Scientist: The target is the GTP-dependent dephospho-CoA kinase from unclassified Candidatus Hadarchaeia: MLELPEEVRPLLKRPLGQLFPNVAAAIERLRQLHPSRLIAVGDVVTADLLEAGLRPDVAVVDMKVMRLPVDEKTKRAVEAFEATVVRVKNQAGSITPELREALEAAKPPLKIVVEGEEDLATLPAVLSAPLGSAVVYGQPGEGLVLVEVTEPKRREFEMLLKQFKTSR

The starting design is an 85-residue minibinder: MEVFTLDYDENIPFEEVKKFMSQITGENFEDDYKEAKKVGVKAVYLLLTMLLYQAQEKDPRILDIDEKFNKKKNSFRLTVKMEPQ

Here is the predicted structure of the unmutated complex.
């Protein structure tokens, strides 16, 4: 199991890719990219992509019970997404072997349902994806981030993941 | 080929970091640097290395980025090789 070190934590406050205010702003870029694989990390961004007519190849979600009416719409959209379901455990501040293995073995369309927190899943998602893939995730209060999987981006994420502390 | 090197430790002023980074990327990183410096030299190393890889993604003239963190000395070296304009 990989655990987030304090030295990496402030770096994750930055968008790890191109920031868009919402999915509508990102749609043209996503369609122009024609990504080899589209990976969505987070329930809200997954629902937003689906409503915009973009189906991710892999969605990483926690599907937690939500109590607000807008959260219920998100929950229904994620539930209605037709895909193979794999359930993994991933506690806060970590990247578990289960999560990494599910991403590495992904056969789209796939919905990875995380028991715990999926926030760090963007790191292994980028590293598991073919070059030319796109990973999208939500940046709270700021919008949607699009990460294009390029050789420099892979090197960036490999460097970050190497800093994580290994535990059992 | 042009080669730029930064040798960084806790005593290096931001202006030297800014000078090095400006030879490679035009991005403003001062606020991010202040946050990373509060955490420590390793956080600065990770920030600057991340920014260099992000610059390489946009600029094919950036041919190589060599990064080495020295845990014993709490210092690092970044070396960037670029094609001249």
């Amino acid at each position: 199991m990989l655990e987030l070190p304090e030295e990496v934590r402030p770096l994750l406050k930055r968008p790890l890719g191109q920031l868009f205010p919402n999915v509508a702003a990102a749609i043209e870029r996503l369609r122009q990219l024609h990504p080899s694989r589209l990976i969505a990390v987070g329930d809200v961004v997954t629902a937003d992509l689906l409503e915009a007519g973009l189906r991710p190849d892999v969605a990483v979600v926690d599907m937690k019970v939500m109590r607000l009416p807008v959260d219920e719409k998100t929950k229904r959209a994620v539930e209605a997404f037709e895909a193979t379901v794999v359930r993994v455990k991933n506690q806060a501040g970590s990247i578990t072997p289960e999560l990494r293995e599910a991403l590495e073995a992904a056969k789209p369309p796939l919905k990875i349902v995380v028991e715990g927190e999926e926030d760090l899943a963007t790191l292994p998602a980028v590293l598991s994806a073919p070059l030319g893939s796109a990973v999208v995730y939500g940046q709270p209060g700021e919008g949607l981030v699009l990460v294009e999987v390029t050789e420099p981006k892979r090197r960036e994420f490999e460097m970050l993941l190497k800093q994580f502390k290994t535990s059992r | 080929m042009e080669v730029f090197t930064l040798d960084y430790d806790e005593n290096i002023p931001f202006e030297e970091v800014k000078k090095f980074m400006s030879q490679i990327t035009g991005e403003n990183f001062e606020d991010d640097y202040k946050e990373a410096k509060k955490v420590g030299v390793k956080a600065v190393y990770l920030l600057l290395t991340m920014l260099l890889y992000q610059a390489q993604e946009k600029d094919p003239r950036i041919l190589d980025i060599d990064e080495k963190f020295n845990k014993k000395k709490n210092s690092f070296r970044l070396t960037v090789k670029m094609e001249p304009q």

Where do they meet?

Colleague: At a largely helical site. Binder helix 3 lays L46, L47, T49 and M50 over a nonpolar patch around target L11 and M159. Nearby, binder D32 and E57 form salt bridges with target R14 and K153, respectively. All structures and binding effects here are computed predictions, not experimental findings. Each variant is built on the best design so far, the reference, and compared with it.

Scientist: Is predicted binding preserved, improved, or reduced following A to S at binder position 43?

Colleague: Greatly reduced, so the reference stays. A43, in helix 3, only grazes target E7 and L11. With serine, the binder cannot be placed reliably, leaving no contacts to explain the loss.

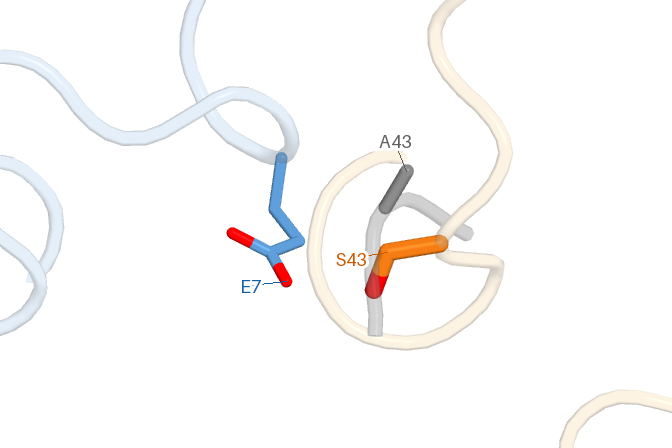
A to S at position 43 near target E7, with the variant laid onto the reference's pose; the old side chain is gray, the new one orange and target residues blue. The close-ups each come from a single predicted structure, whose polar contacts are dashed; the text goes by what most predictions agree on, which may be fewer bonds.

Scientist: Suppose A to V at position 36 is introduced. What happens to binding?

Colleague: It is predicted to improve greatly, and this becomes the reference. A36, in helix 2, has no stable contact, whereas valine rests against target P10. Binder E35 also gains contact with that proline and a salt bridge to target K13. The larger nonpolar side chain probably closes a gap, helping helix 2 engage.

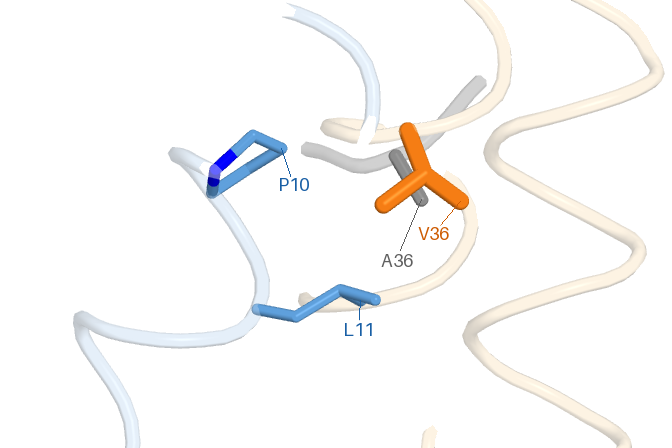
A to V at position 36, with target P10 and L11.

Scientist: Would L to V at position 46, with Q to K at position 56, be a gain or a loss?

Colleague: A large predicted loss, so neither is kept. L46 touches target E7, L11, M159 and Q163; the shorter valine misses E7. Further along helix 3, lysine gives up glutamine's hydrogen bond to target R155 and most of its contact with P152. Either swap could be responsible.

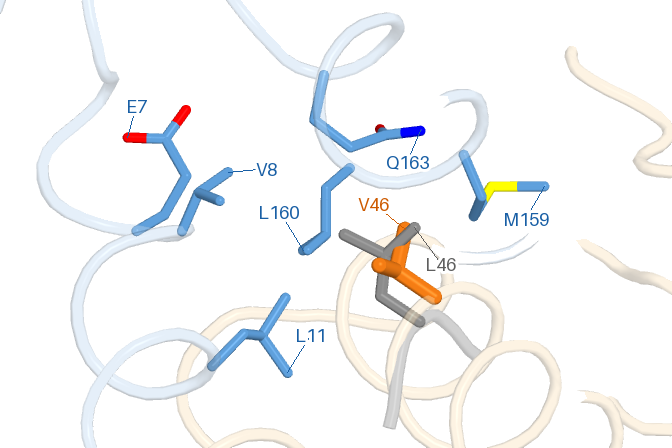
L to V at position 46, with target E7, L11, M159 and Q163.

Scientist: Is modelled binding worse or better with L to I at position 46 and Y to W at position 53?

Colleague: Much worse, and the reference stands. Tryptophan, in helix 3, keeps tyrosine's contacts with target R155 and E156 and adds M159. Isoleucine, like valine, loses target E7, and binder V36 leaves target P10. Branching next to the backbone may suit position 46 poorly, though neither variant isolates that.

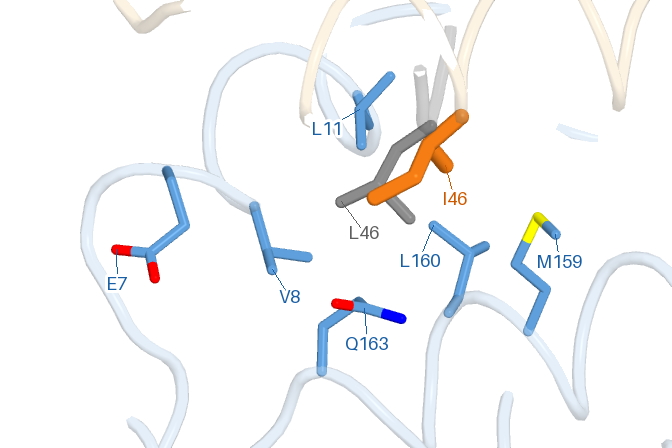
L to I at position 46, with target E7, L11, M159 and Q163.

Scientist: Is binding preserved, improved, or reduced following E to Y at position 67?

Colleague: Improved, by prediction, giving a new reference. E67, in strand 2, makes no lasting contact. Tyrosine lies against target M159, which binder L46 stops touching. An aromatic ring plausibly covers methionine better than a charged carboxylate can.

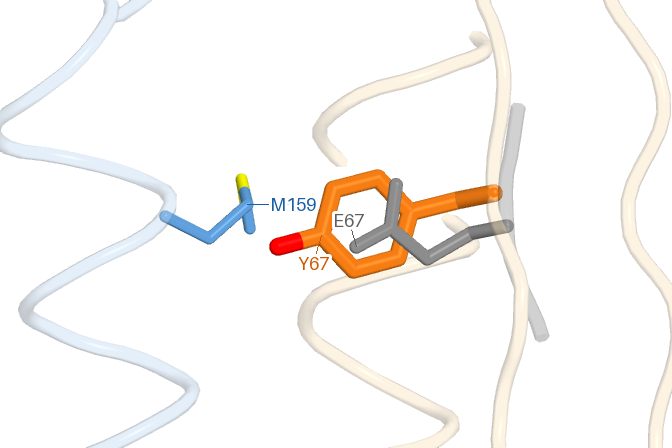
E to Y at position 67, with target M159.

Scientist: Suppose the swap is L to V at position 47. What happens?

Colleague: Binding is expected to weaken sharply, so leucine stays. Both residues touch target L11, but with valine, binder V36 loses target P10 and binder E35 loses its salt bridge to target K13. Leucine's reach may hold the helices where those contacts can form.

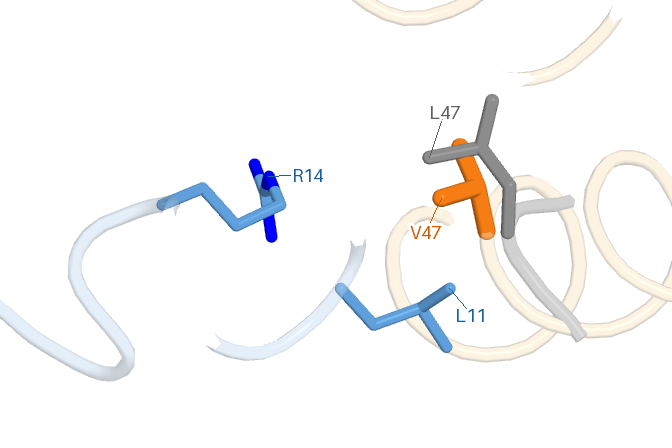
L to V at position 47, with target L11 and R14.

Scientist: Would Q to E at position 54 be a gain or a loss for predicted binding?

Colleague: Neither one, so the reference holds. Q54, in helix 3, hydrogen-bonds to target E156. Glutamate instead forms a salt bridge with target R14, but brings its negative charge close to E156. Attraction and repulsion may roughly cancel.

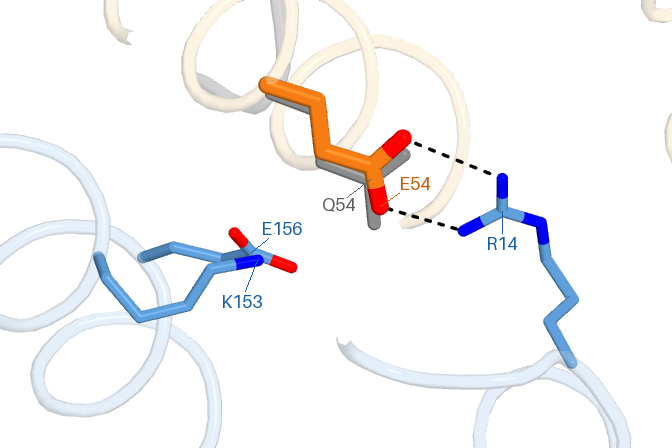
Q to E at position 54, with target R14, K153 and E156.

Scientist: Is binding worse or better with A to S at position 43 together with T to V at position 49?

Colleague: Better in the prediction, and both enter the reference. Serine keeps alanine's contact with target E7 and adds a hydrogen bond to its backbone. Valine touches target M159 as threonine does, but replaces a hydroxyl with a methyl, which may suit methionine. Serine alone fares badly in the starting design, so either its surroundings matter or valine outweighs its cost.

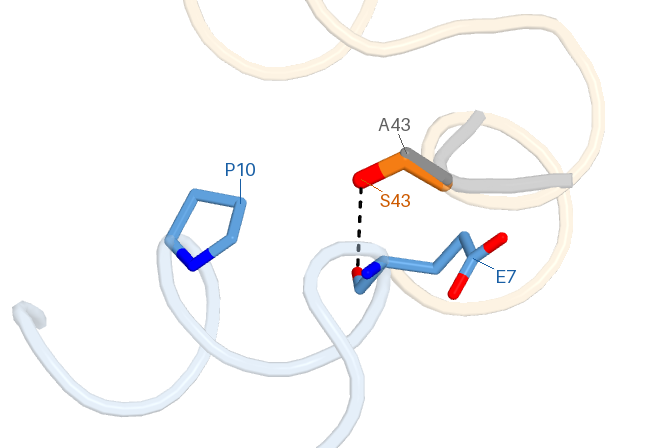
A to S at position 43, with target E7 and P10.

Scientist: On this reference, is binding preserved, improved, or reduced following Q to E at position 54?

Colleague: Preserved, as modelled, and glutamine stays. Here Q54 hydrogen-bonds to both target R14 and E156. Glutamate again pairs with the arginine while sitting near a like charge, apparently another even trade.

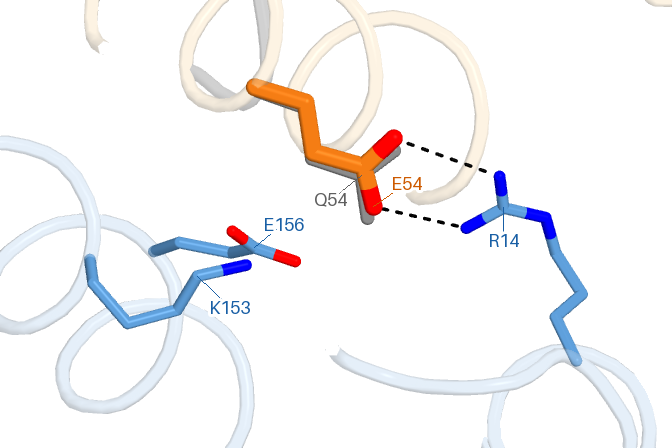
Q to E at position 54, beside target R14, K153 and E156.

Scientist: Suppose E to D at position 57 is introduced. What happens to binding?

Colleague: Little change is predicted, and the reference remains. Aspartate, in helix 3, retains glutamate's hydrogen bond to target T150 and its contacts with T150 and P152, but drops the salt bridge to target K153. That suggests this bridge contributes little.

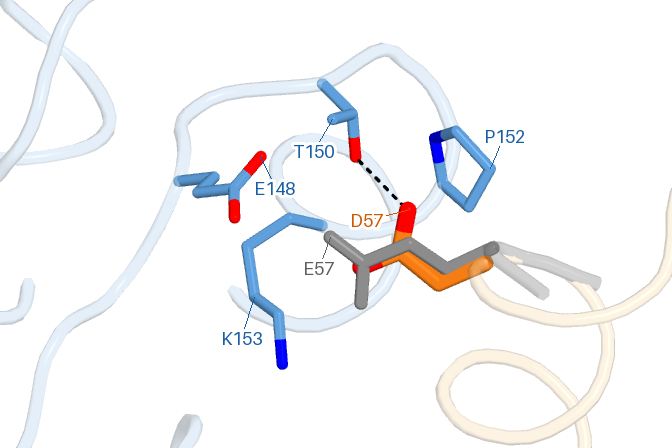
E to D at position 57, with target E148, T150, P152 and K153.

Scientist: Would V to R at position 39, with M to Y at position 50, be a gain or a loss?

Colleague: A large computed loss, so both are dropped. Arginine, in helix 2, settles against target P10, which valine only brushes. Tyrosine keeps methionine's contacts with target L11 and R14 and hydrogen-bonds to the P15 backbone, but loses E156. Binder V36 and S43 lose their target partners, so the added bulk at either position may displace useful contacts.

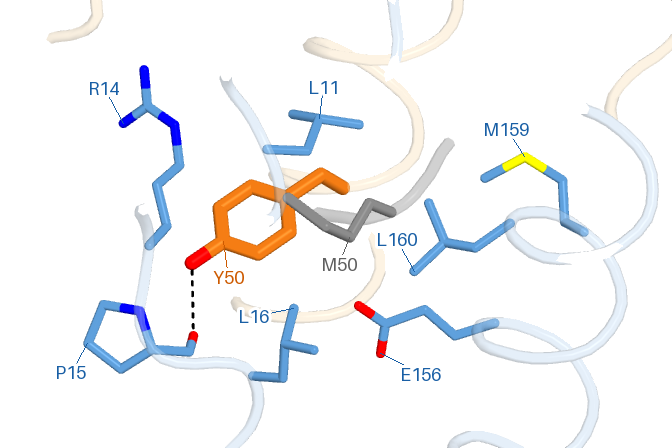
M to Y at position 50, with target L11, R14, P15 and E156.

Scientist: Is predicted binding worse or better with V to Y at position 49 and E to Q at position 57?

Colleague: Far worse, and neither is carried forward. Tyrosine touches target M159 as valine does. Glutamine keeps target P152 but loses the links to T150 and K153, while binder M50 leaves target L11 and E156. Since aspartate does without K153, the likelier causes are the lost T150 hydrogen bond or crowding by the ring.

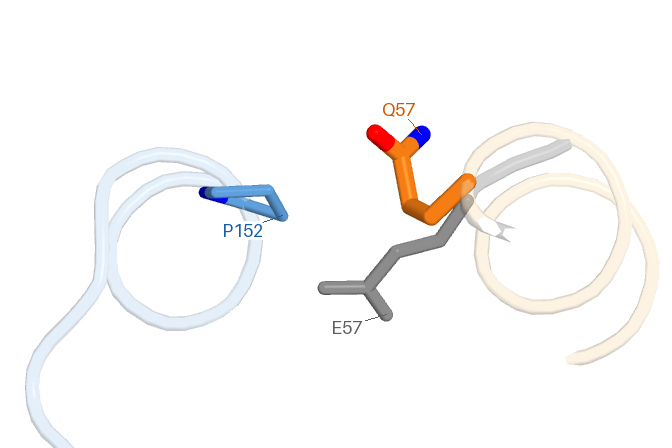
E to Q at position 57 near target P152, with the old binder laid onto the new pose.

Scientist: Is binding preserved, improved, or reduced following L to D at position 46?

Colleague: Heavily reduced in the prediction, so leucine remains. Aspartate keeps target L11 and Q163 and adds M159, but loses E7. The hydrogen bond from binder S43 disappears too. A short, charged side chain is probably costly against this nonpolar patch, especially near the target's acidic E7.

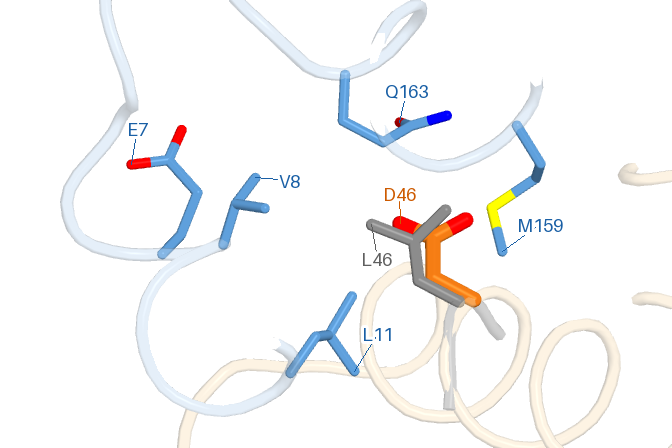
L to D at position 46, with target E7, L11, M159 and Q163.

Scientist: Suppose K to E at position 38 and V to L at position 49 are introduced. What then?

Colleague: Binding is expected to weaken, leaving the reference unchanged. Position 38, in helix 2, has no persistent target contact either way. Leucine still touches target M159, but binder Y67 no longer does. The longer side chain may crowd out that ring, although an indirect effect of the charge reversal is possible.

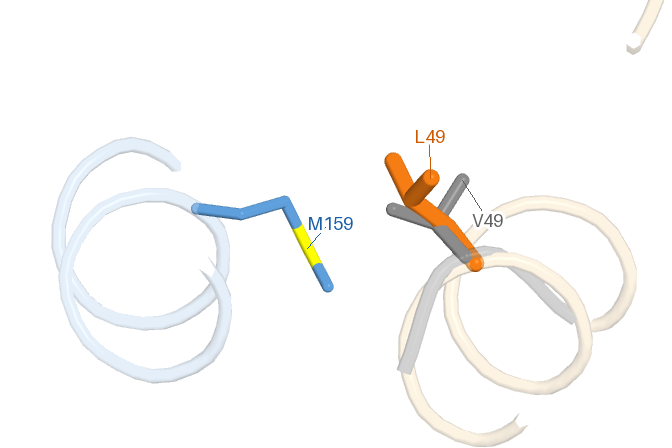
V to L at position 49, with target M159.

Scientist: Would S to D at position 43, with M to L at position 50, be a gain or a loss?

Colleague: A large predicted loss, and neither is kept. Aspartate loses serine's hydrogen bond and scarcely reaches target E7, perhaps through charge repulsion. Leucine keeps target L11 and E156 but trades R14 for L160. Binder V36 also loses target P10. The two swaps' effects cannot be separated.

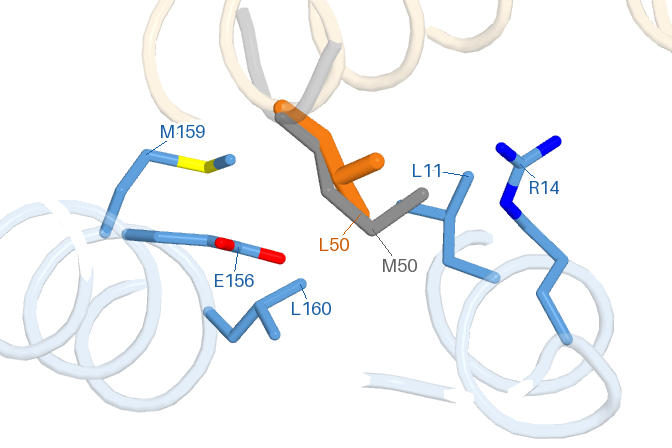
M to L at position 50, with target L11, R14, E156 and L160.

Scientist: Which design is best overall?

Colleague: The current reference: MEVFTLDYDENIPFEEVKKFMSQITGENFEDDYKEVKKVGVKSVYLLLVMLLYQAQEKDPRILDIDYKFNKKKNSFRLTVKMEPQ

It carries A to V at position 36, A to S at position 43, T to V at position 49 and E to Y at position 67. Its predicted binding is far better than the starting design's, and its interface is modelled with confidence.

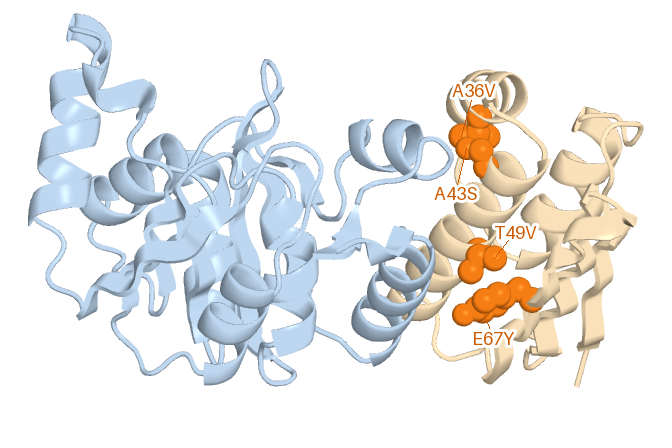
The whole final complex, with the target pale blue, the binder pale orange and side chains that differ from the start as orange spheres.

Scientist: What does this target want from a binder?

Colleague: The predictions favor closely fitted nonpolar cover: binder L46, L47 and M50 over target L11, compact V49 and aromatic Y67 on target M159, and V36 against target P10. That last contact disappears in most of the large losses.

Around this core they favor polar partners. Binder D32 pairs with target R14, and binder K42 hydrogen-bonds to target Q163. The binder's small S43 reaches the backbone of target E7, though it is supported only alongside the other retained swaps. Position 54 takes glutamine or glutamate, and position 57 takes either acidic residue, both of which hydrogen-bond to target T150.

They argue against aspartate at 46 and shortening 47 to valine. With less certainty, because the swaps come in pairs, they also disfavor valine or isoleucine at 46, aspartate at 43, larger residues at 49, tyrosine or leucine at 50, and glutamine at 57.